# Side-chain swaps in an antibody Fv modelled against an Amycolatopsis STAS domain

A phenylalanine in a surface loop marks one edge of this site on a STAS domain-containing protein from an unclassified Amycolatopsis. Acidic and leucine residues lie nearby, and helices bearing leucines and arginines complete the surface. The binder is an antibody Fv. All structures and effects on binding described here are computed estimates, and none has been measured.

Target sequence: MPSHENASAGSSADDSLVVARRHIDGVTVLTVTGEVDLLTVADFTAALGSVPPGPLALDLTGVTFLDSSGINAILRASGKVEAAGDRLLVIADIADETDTVGRPLRLSGADELLTFAPSVTAALARLR

Starting Fv: VH: EVKLHQSGAELVNPGASVKISCKAPGYDFGDSFIEWVKQRPGHGLEWIGEIIPLLDKSNYNEKFKDKATFTADTSSNTAYMQLSSLTSDDSAVYYCAKEAFAYWGQGTTVTVSS VL: DIELTQSPSSMYASLGERVTITCKASQDISRFLNWFQQKPGKSPKTLIYHASKLLDGVPSRFSGSGSGQDYSLIISSLEFEDMGIYYCLQGFDTPFTFGGGTKLELK

The two are predicted to dock like this:
């Protein structure tokens, strides 16, 4: 089957969120672009819920805003993947004090429950 | 539309404690950051802190860390704030809020008799 | 702590007038800014989320704009029901902080 591309006309009226899914070497890779917030989190959650069982790489490097609703969605997804005996790695620059994703994760304390990789390539090496 | 419902007004003596509840029927508080806010004339609005049930974690404004304690009961979908060692400075309206302050409760008035 | 400075602290405006209220942050808050309205004796009602996003059920005459340190709430055509106090709030860094409010009264 062709690679998953999330550009469907069924996206929310707020077009600030795009999620693309790929399957590489037994790992699902979700690449998220745009804003993950109260207004887009339903679409984000739906995309997370569509992931088949197995290891997940969640690429947030294209995210330009992340709020508490988005953080909760990530935590729920991580808990589900780990409960199934698989791993979730988040691609984000957690070390950058000003990073749009890393900062809200650290401020909330959510980073303590998540595992990070610097790139998709690094995540795939650790998940296969 | 989200409606947060808080417990009713409290009239209390100095030195006592009160516990304020906050519910969001139809929503799972396990999916929420729940924020607590104090409003008092002359002091504006002040963030007291938040509870994050998924992390089993509370983050407090340093000003309130010895005054307020947060709990949540996800089975009853209720968040709580306890205020201890009450003084007249604690007389205020207290709000809960969720979704990064997008939705607010109706407020709970606490009056500490002088 | 991040300070939010609202201007004006109070104002009078006529029905149908365009009203602009500003909020200036002491540092860049990356659009982590809400606007809410509070009427006397009532709980807050959030109007704008994430600087410019209108919550469901809020009239389209309300809008928000801004980035960095400078934010505005705009009422395109003032209605009688818009009287009250307007506050900004930043959710960028703890402790989260509020503006001092802008009281809006009909002339």
């Amino acid at each position: 089957m062709p690679s998953h591309e999330n550009a469907s006309a069924g996206s929310s009226a707020d077009d600030s969120l795009v999620v693309a899914r790929r399957h590489i070497d037994g790992v699902t890779v979700l690449t998220v672009t745009g804003e993950v917030d109260l207004l887009t989190v339903a679409d984000f959650t739906a995309a997370l819920g569509s992931v088949p069982p197995g290891p997940l790489a969640l690429d947030l490097t294209g995210v330009t805003f992340l709020d508490s609703s988005g953080i909760n969605a990530i935590l729920r997804a991580s808990g589900k993947v780990e409960a199934a005996g698989d791993r979730l790695l988040v691609i984000a620059d957690i070390a950058d004090e000003t990073d749009t994703v890393g900062r809200p994760l650290r401020l909330s304390g959510a980073d303590e429950l998540l595992t990070f990789a610097p790139s998709v390539t690094a995540a795939l090496a650790r998940l296969r | 539309e989200v409606k947060l419902h808080q417990s009713g007004a409290e009239l209390v003596n100095p030195g006592a404690s009160v516990k304020i509840s906050c519910k969001a029927p139809g929503y799972d508080f396990g999916d929420s950051f729940i924020e607590w806010v104090k409003q008092r004339p002359g002091h504006g609005l002040e963030w007291i802190g938040e509870i994050i049930p998924l992390l089993d974690k509370s983050n407090y404004n340093e000003k309130f860390k010895d005054k307020a304690t947060f709990t949540a009961d996800t089975s009853s979908n209720t968040a709580y704030m306890q205020l201890s060692s009450l003084t007249s400075d604690d007389s205020a309206v207290y709000y809960c809020a969720k979704e990064a302050f997008a939705y607010w409760g109706q407020g709970t008035t606490v009056t500490v008799s002088s | 702590d991040i300070e939010l400075t609202q201007s004006p602290s109070s104002m009078y405006a006529s029905l149908g007038e365009r009203v602009t209220i500003t909020c200036k942050a002491s540092q860049d808050i990356s659009r982590f800014l809400n606007w809410f309205q509070q009427k006397p004796g009532k709980s807050p009602k959030t109007l704008i989320y994430h600087a410019s996003k209108l919550l469901d059920g809020v009239p389209s005459r309300f809008s928000g704009s801004g980035s960095g340190q400078d934010y505005s709430l705009i009422i395109s055509s003032l209605e009688f029901e818009d009287m009250g106090i307007y506050y900004c709030l930043q959710g960028f860094d703890t402790p989260f902080t509020f503006g001092g409010g802008t009281k809006l009264e009909l002339k």

Heavy- and light-chain residues carry the prefixes H: and L:, and target residues have none. Numbering is sequential along each chain. Each step applies script-chosen swaps to the best design so far, called the incumbent.

At the start, the heavy chain lies against the helices around N72 and S108. The light chain meets the loop residues E35, D37, L38 and F65, along with helical R103 and L107.

## Step 1: H:D31R and H:L54I

This variant is predicted to bind the target worse than the starting design. In CDR-H1, H:D31 forms a salt bridge with R76 and a hydrogen bond to N72 involving the backbone. In CDR-H2, H:L54 rests against N72 and L75.

The variant cannot be placed on the target with confidence, so its contacts are unknown. An arginine facing R76 would turn attraction into repulsion, a plausible cause, but the different branching of isoleucine may also matter. Neither swap is kept.

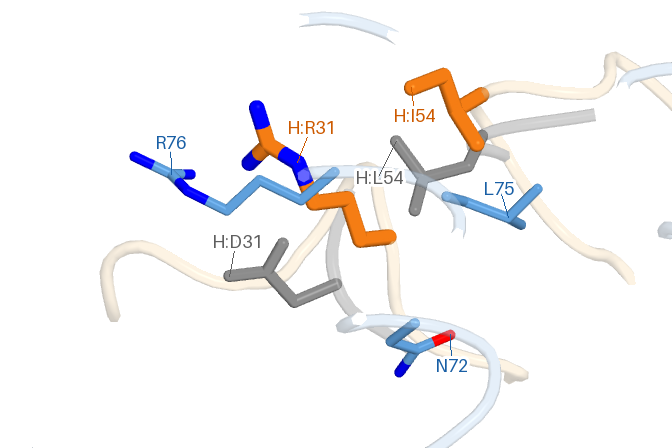
H:D31R and H:L54I near N72, L75 and R76, with old side chains in gray, new ones in orange and target residues in blue. In every panel, a dashed line is a polar contact in that particular model; the text follows the consensus of the predictions, so the two can differ.

## Step 2: H:I34T and H:E99L

Think of this pair as a large upgrade to predicted binding. In CDR-H3, H:E99 only grazes L38, S68 and S69, whereas the leucine settles against L38. Position H:34 in CDR-H1 has no consistent target contact as either isoleucine or threonine. Elsewhere, H:D31 gains a further hydrogen bond to N72.

Replacing an unpaired charge with a hydrocarbon beside L38 is chemically sensible. However, H:T34 could act indirectly on its loop, so the credit cannot be divided. Both swaps enter the incumbent.

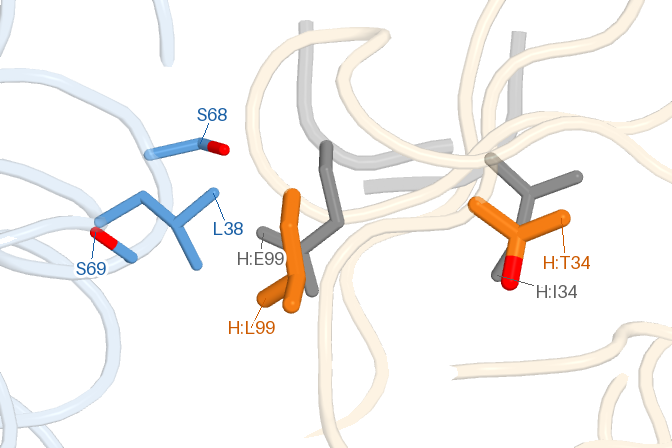
H:E99L and H:I34T, shown with L38, S68 and S69.

## Step 3: H:L54Y and L:F92Y

These swaps appear strongly unfavorable to modelled binding. In the incumbent, H:L54 lies against L75 and R76. The tyrosine keeps L75, trades R76 for L113 and hydrogen-bonds to the G79 backbone. In CDR-L3, L:Y92 still leans on R103 but lacks the backbone hydrogen bond that L:F92 makes there. H:D31 also loses its backbone bond to N72.

The larger side chains may shift the Fv enough to disturb existing bonds, at a cost the new one does not repay. Either swap could be responsible, and both are dropped.

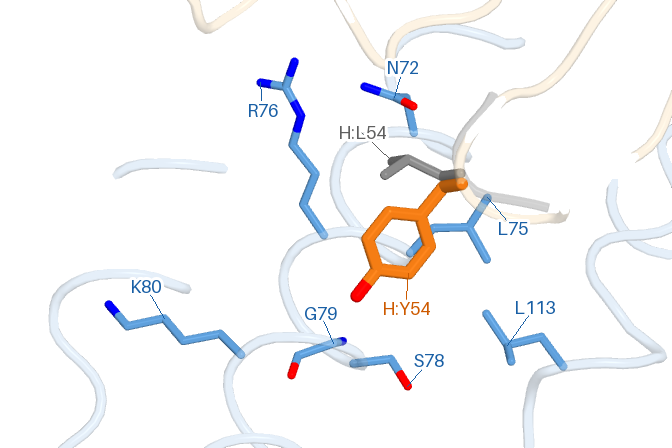
H:L54Y among N72, L75, R76, S78, G79, K80 and L113.

## Step 4: H:D28T

The predicted affinity with H:D28T roughly equals that of the incumbent. This CDR-H1 aspartate forms a salt bridge with R76 in the starting design, but in the incumbent their link is a backbone hydrogen bond. Threonine preserves it, which suggests that the charge here is dispensable. H:D28 stays.

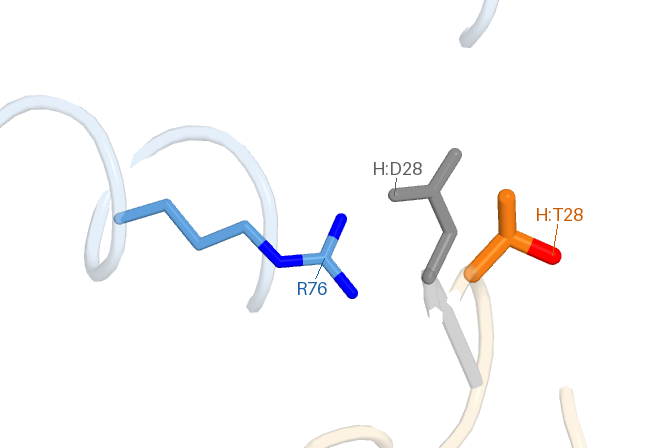
H:D28T beside R76.

## Step 5: H:F33Q and L:H50F

The doubly swapped Fv is expected to bind far worse. The H:F33 ring in CDR-H1 nestles among S68, I71, N72 and S108, bridging two helical stretches, while L:H50 in CDR-L2 contacts E35 and F65.

The variant yields no reliable bound arrangement. Flexible, polar glutamine is probably a poor substitute for a broad ring, and phenylalanine offers no polar group near E35. The two effects cannot be separated, and the incumbent stands.

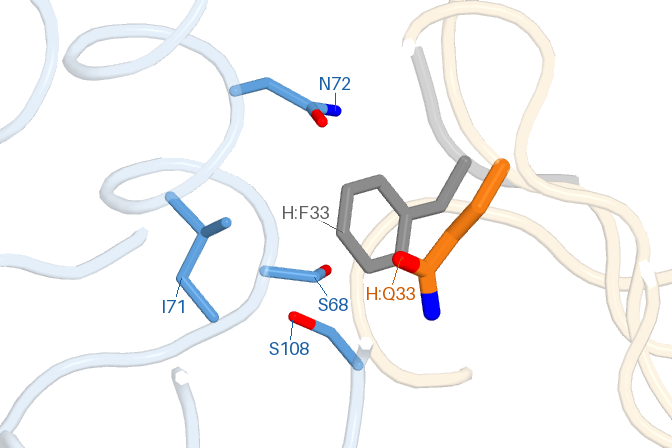
H:F33Q with S68, I71, N72 and S108.

## Step 6: H:L99P

Think of H:L99P as an upgrade in computed binding. Proline retains the contact that leucine makes with L38 and adds one with S69. Its compact, nonpolar ring may fit this space more closely, and its restricted backbone may help hold the short CDR-H3 in shape. H:P99 is carried forward.

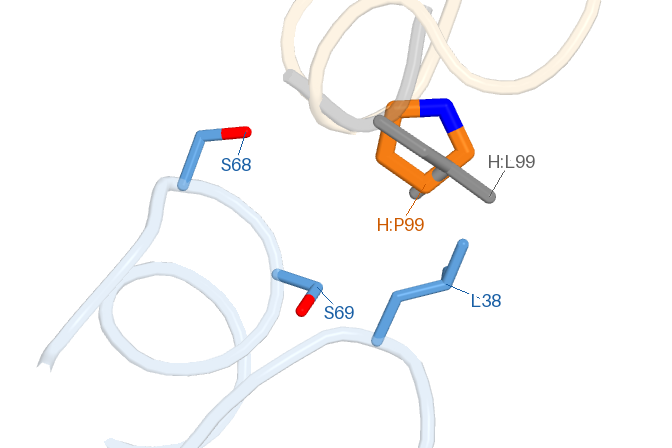
H:L99P next to L38, S68 and S69.

## Step 7: L:T94Y

Placed in the incumbent, L:T94Y seems favorable to predicted binding. Both threonine and tyrosine at this CDR-L3 position touch L107, but an aromatic ring can plausibly cover more of that leucine. In CDR-L1, L:F32 also picks up a contact with L66. L:Y94 joins the incumbent.

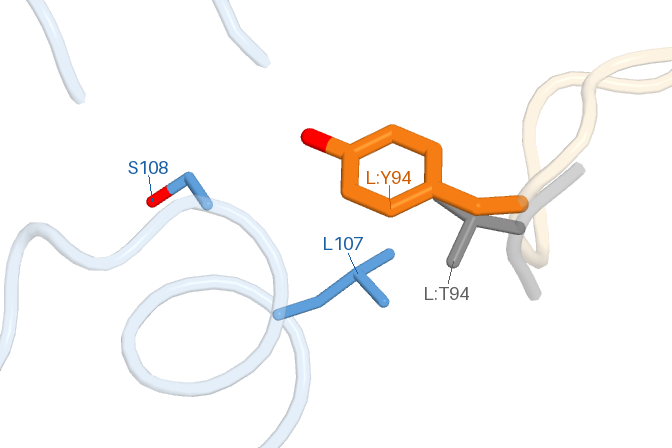
L:T94Y beside L107 and S108.

## Step 8: H:N59Q and L:S30A

The affinity computed for this pair about matches the incumbent's. H:N59 in CDR-H2 hydrogen-bonds to the S108 backbone, whereas the longer glutamine finds no lasting partner. Position L:30 in CDR-L1 merely brushes F65 as either serine or alanine, and L:F32 loses L66.

Neither lost contact appears essential, although opposing effects of the two swaps could cancel. Neither swap is retained.

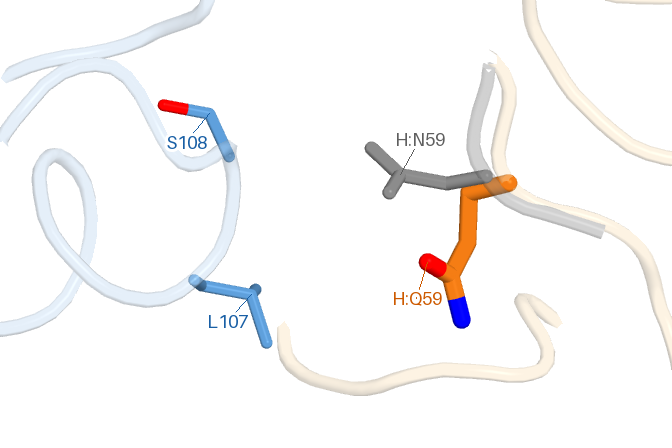
H:N59Q near L107 and S108.

## Step 9: L:H50Y

The L:H50Y variant is predicted to bind worse. Histidine contacts both E35 and F65, while tyrosine keeps only F65. L:F32 again parts from L66, although step 8 suggests that this alone need not be costly.

A small, polar ring may suit the boundary between an acidic and an aromatic residue better than a larger ring does. That reading is also consistent with the phenylalanine in step 5. L:H50 remains.

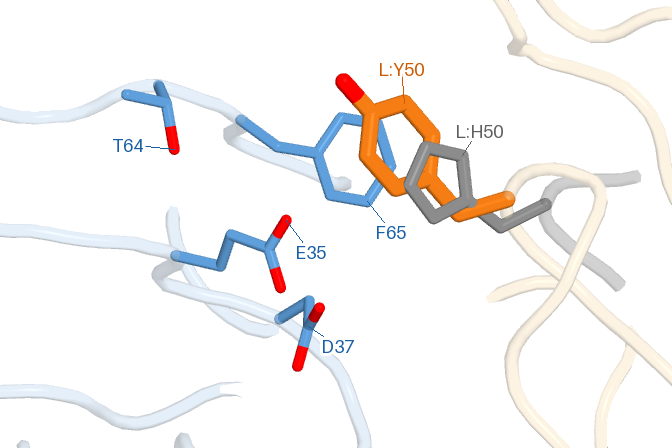
L:H50Y with E35, D37, T64 and F65.

## Step 10: L:S30H

L:S30H is best regarded as neutral for modelled binding. Like serine and alanine, histidine only skims F65. The position probably lies too far toward the rim for these side chains to matter, and the incumbent is unchanged.

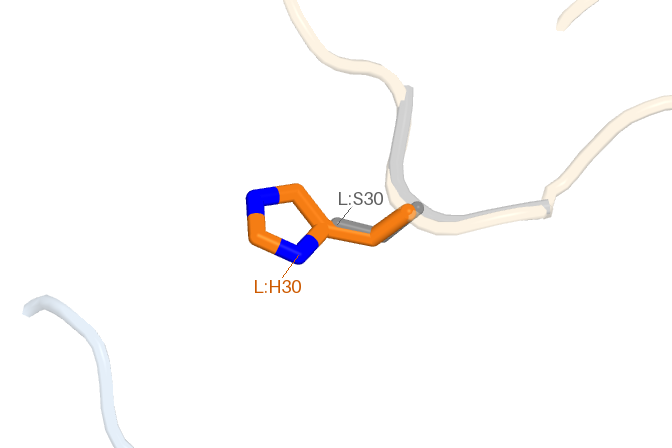
L:S30H, with no target residue close enough to be drawn.

## Step 11: H:F29W and L:Y94L

Together, these swaps seem unfavorable to predicted binding. H:F29 in CDR-H1 has a marginal contact with R76, and tryptophan has no persistent one. L:L94 still meets L107, but the contact between L:F32 and L66 disappears.

These small differences do not clearly explain the decline. Tryptophan may crowd its own loop, or leucine may cover L107 less well than tyrosine. Both swaps are discarded.

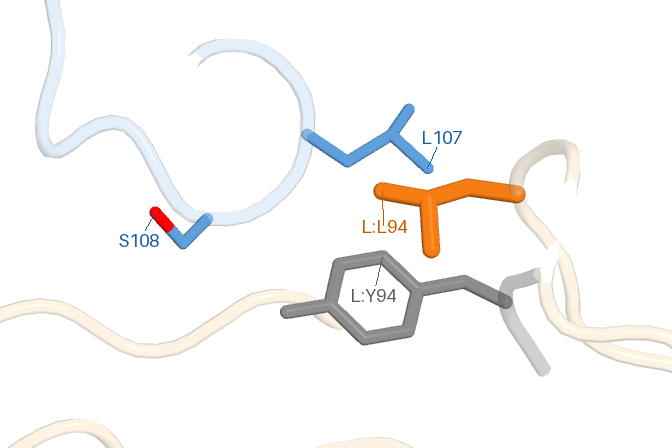
L:Y94L beside L107 and S108.

## Step 12: H:F33S and L:Y94H

The predicted affinity of this variant trails the incumbent's by a wide margin. Serine at H:33 loses I71 and S108 and hardly reaches S68 and N72, while L:H94 stays against L107. H:D31 loses its hydrogen bonding to N72, and L:F32 exchanges L66 for P104. New contacts form between H:L54 and N72 and between L:F96 and L107.

The pattern suggests an interface resettling around the gap left by the ring. Both variants lacking H:F33 fare badly, although each carries a second swap that may contribute. The incumbent is retained.

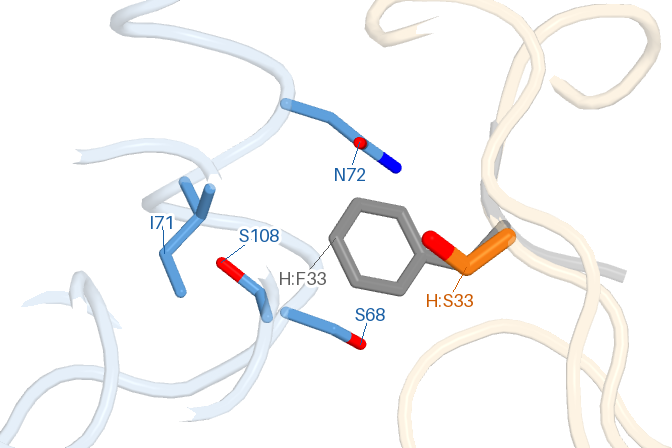
H:F33S with S68, I71, N72 and S108.

## Step 13: H:K57R

The H:K57R variant is expected to bind about as well as the incumbent. Lysine at this CDR-H2 position lies against G109. Arginine keeps that contact and adds a hydrogen bond to the S108 backbone and a salt bridge with E112.

Such bonds may do little more than replace interactions with water, which would explain the lack of a clear gain. H:K57 stays.

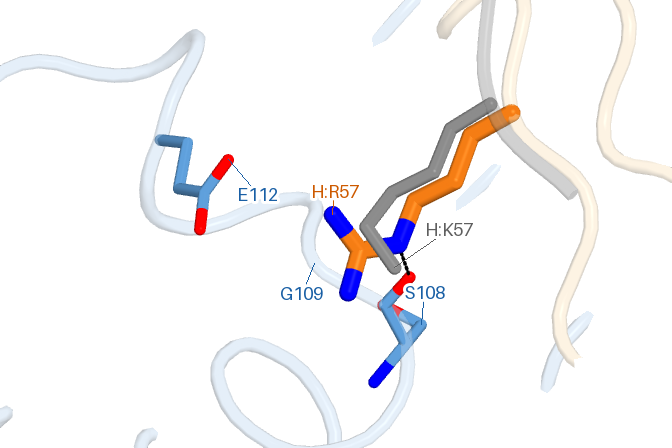
H:K57R near S108, G109 and E112.

## Step 14: H:L55R

H:L55R amounts to a large downgrade in computed binding. This CDR-H2 leucine sits in a mostly nonpolar patch formed by L75, G109, A110 and L113. Arginine keeps L113, hydrogen-bonds to the G109 backbone and forms a salt bridge with E112, but gives up L75 and A110.

The new polar bonds apparently cannot make up for the lost hydrophobic fit. The swap is rejected.

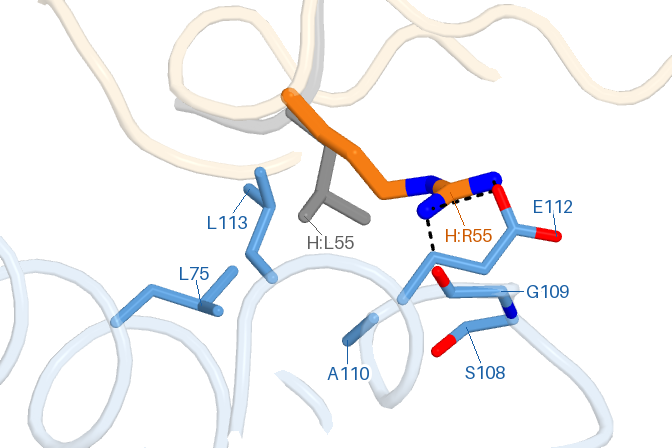
H:L55R among L75, S108, G109, A110, E112 and L113.

## The resulting design

The best design is the incumbent from step 7, carrying H:I34T, H:E99P and L:T94Y. It is predicted to bind far better than the starting Fv, and its interface is modelled with confidence.

Final Fv: VH: EVKLHQSGAELVNPGASVKISCKAPGYDFGDSFTEWVKQRPGHGLEWIGEIIPLLDKSNYNEKFKDKATFTADTSSNTAYMQLSSLTSDDSAVYYCAKPAFAYWGQGTTVTVSS VL: DIELTQSPSSMYASLGERVTITCKASQDISRFLNWFQQKPGKSPKTLIYHASKLLDGVPSRFSGSGSGQDYSLIISSLEFEDMGIYYCLQGFDYPFTFGGGTKLELK

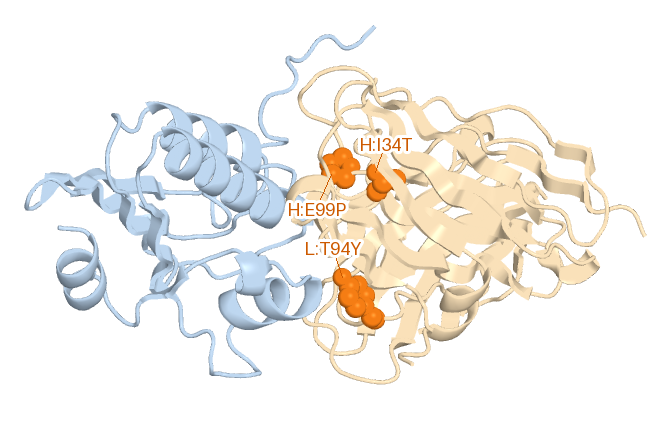
The whole final complex, with the target in pale blue, the binder in pale orange and side chains that differ from the start as orange spheres.

## What this target wants from a binder

The predictions favor well-fitted, uncharged side chains on the target's hydrophobic patches. Single swaps support leucine at H:55 against L75, A110 and L113, proline at H:99 against L38 and S69, and tyrosine at L:94 against L107. They also favor histidine over tyrosine at L:50, between E35 and F65.

Paired swaps suggest, less firmly, keeping phenylalanine at H:33 over I71, aspartate at H:31 facing N72 and R76, leucine at H:54 beside L75, and phenylalanine at L:92 on R103. H:T34 comes with a large predicted gain, but its own role is unknown. The final model also pairs L:K53 with E35 and D37, pairs L:D93 with R103, and sets L:Y49 against D37, L38 and L39, though none of these positions is varied.

H:28, H:57, L:30 and probably H:59 tolerate the alternatives tried. The changes to avoid are a charge at H:55, a larger ring at L:50 and, probably, a polar residue at H:33 or a positive charge facing R76. In these models, added hydrogen bonds and salt bridges bring no clear gain on their own, and they do not justify giving up close nonpolar packing.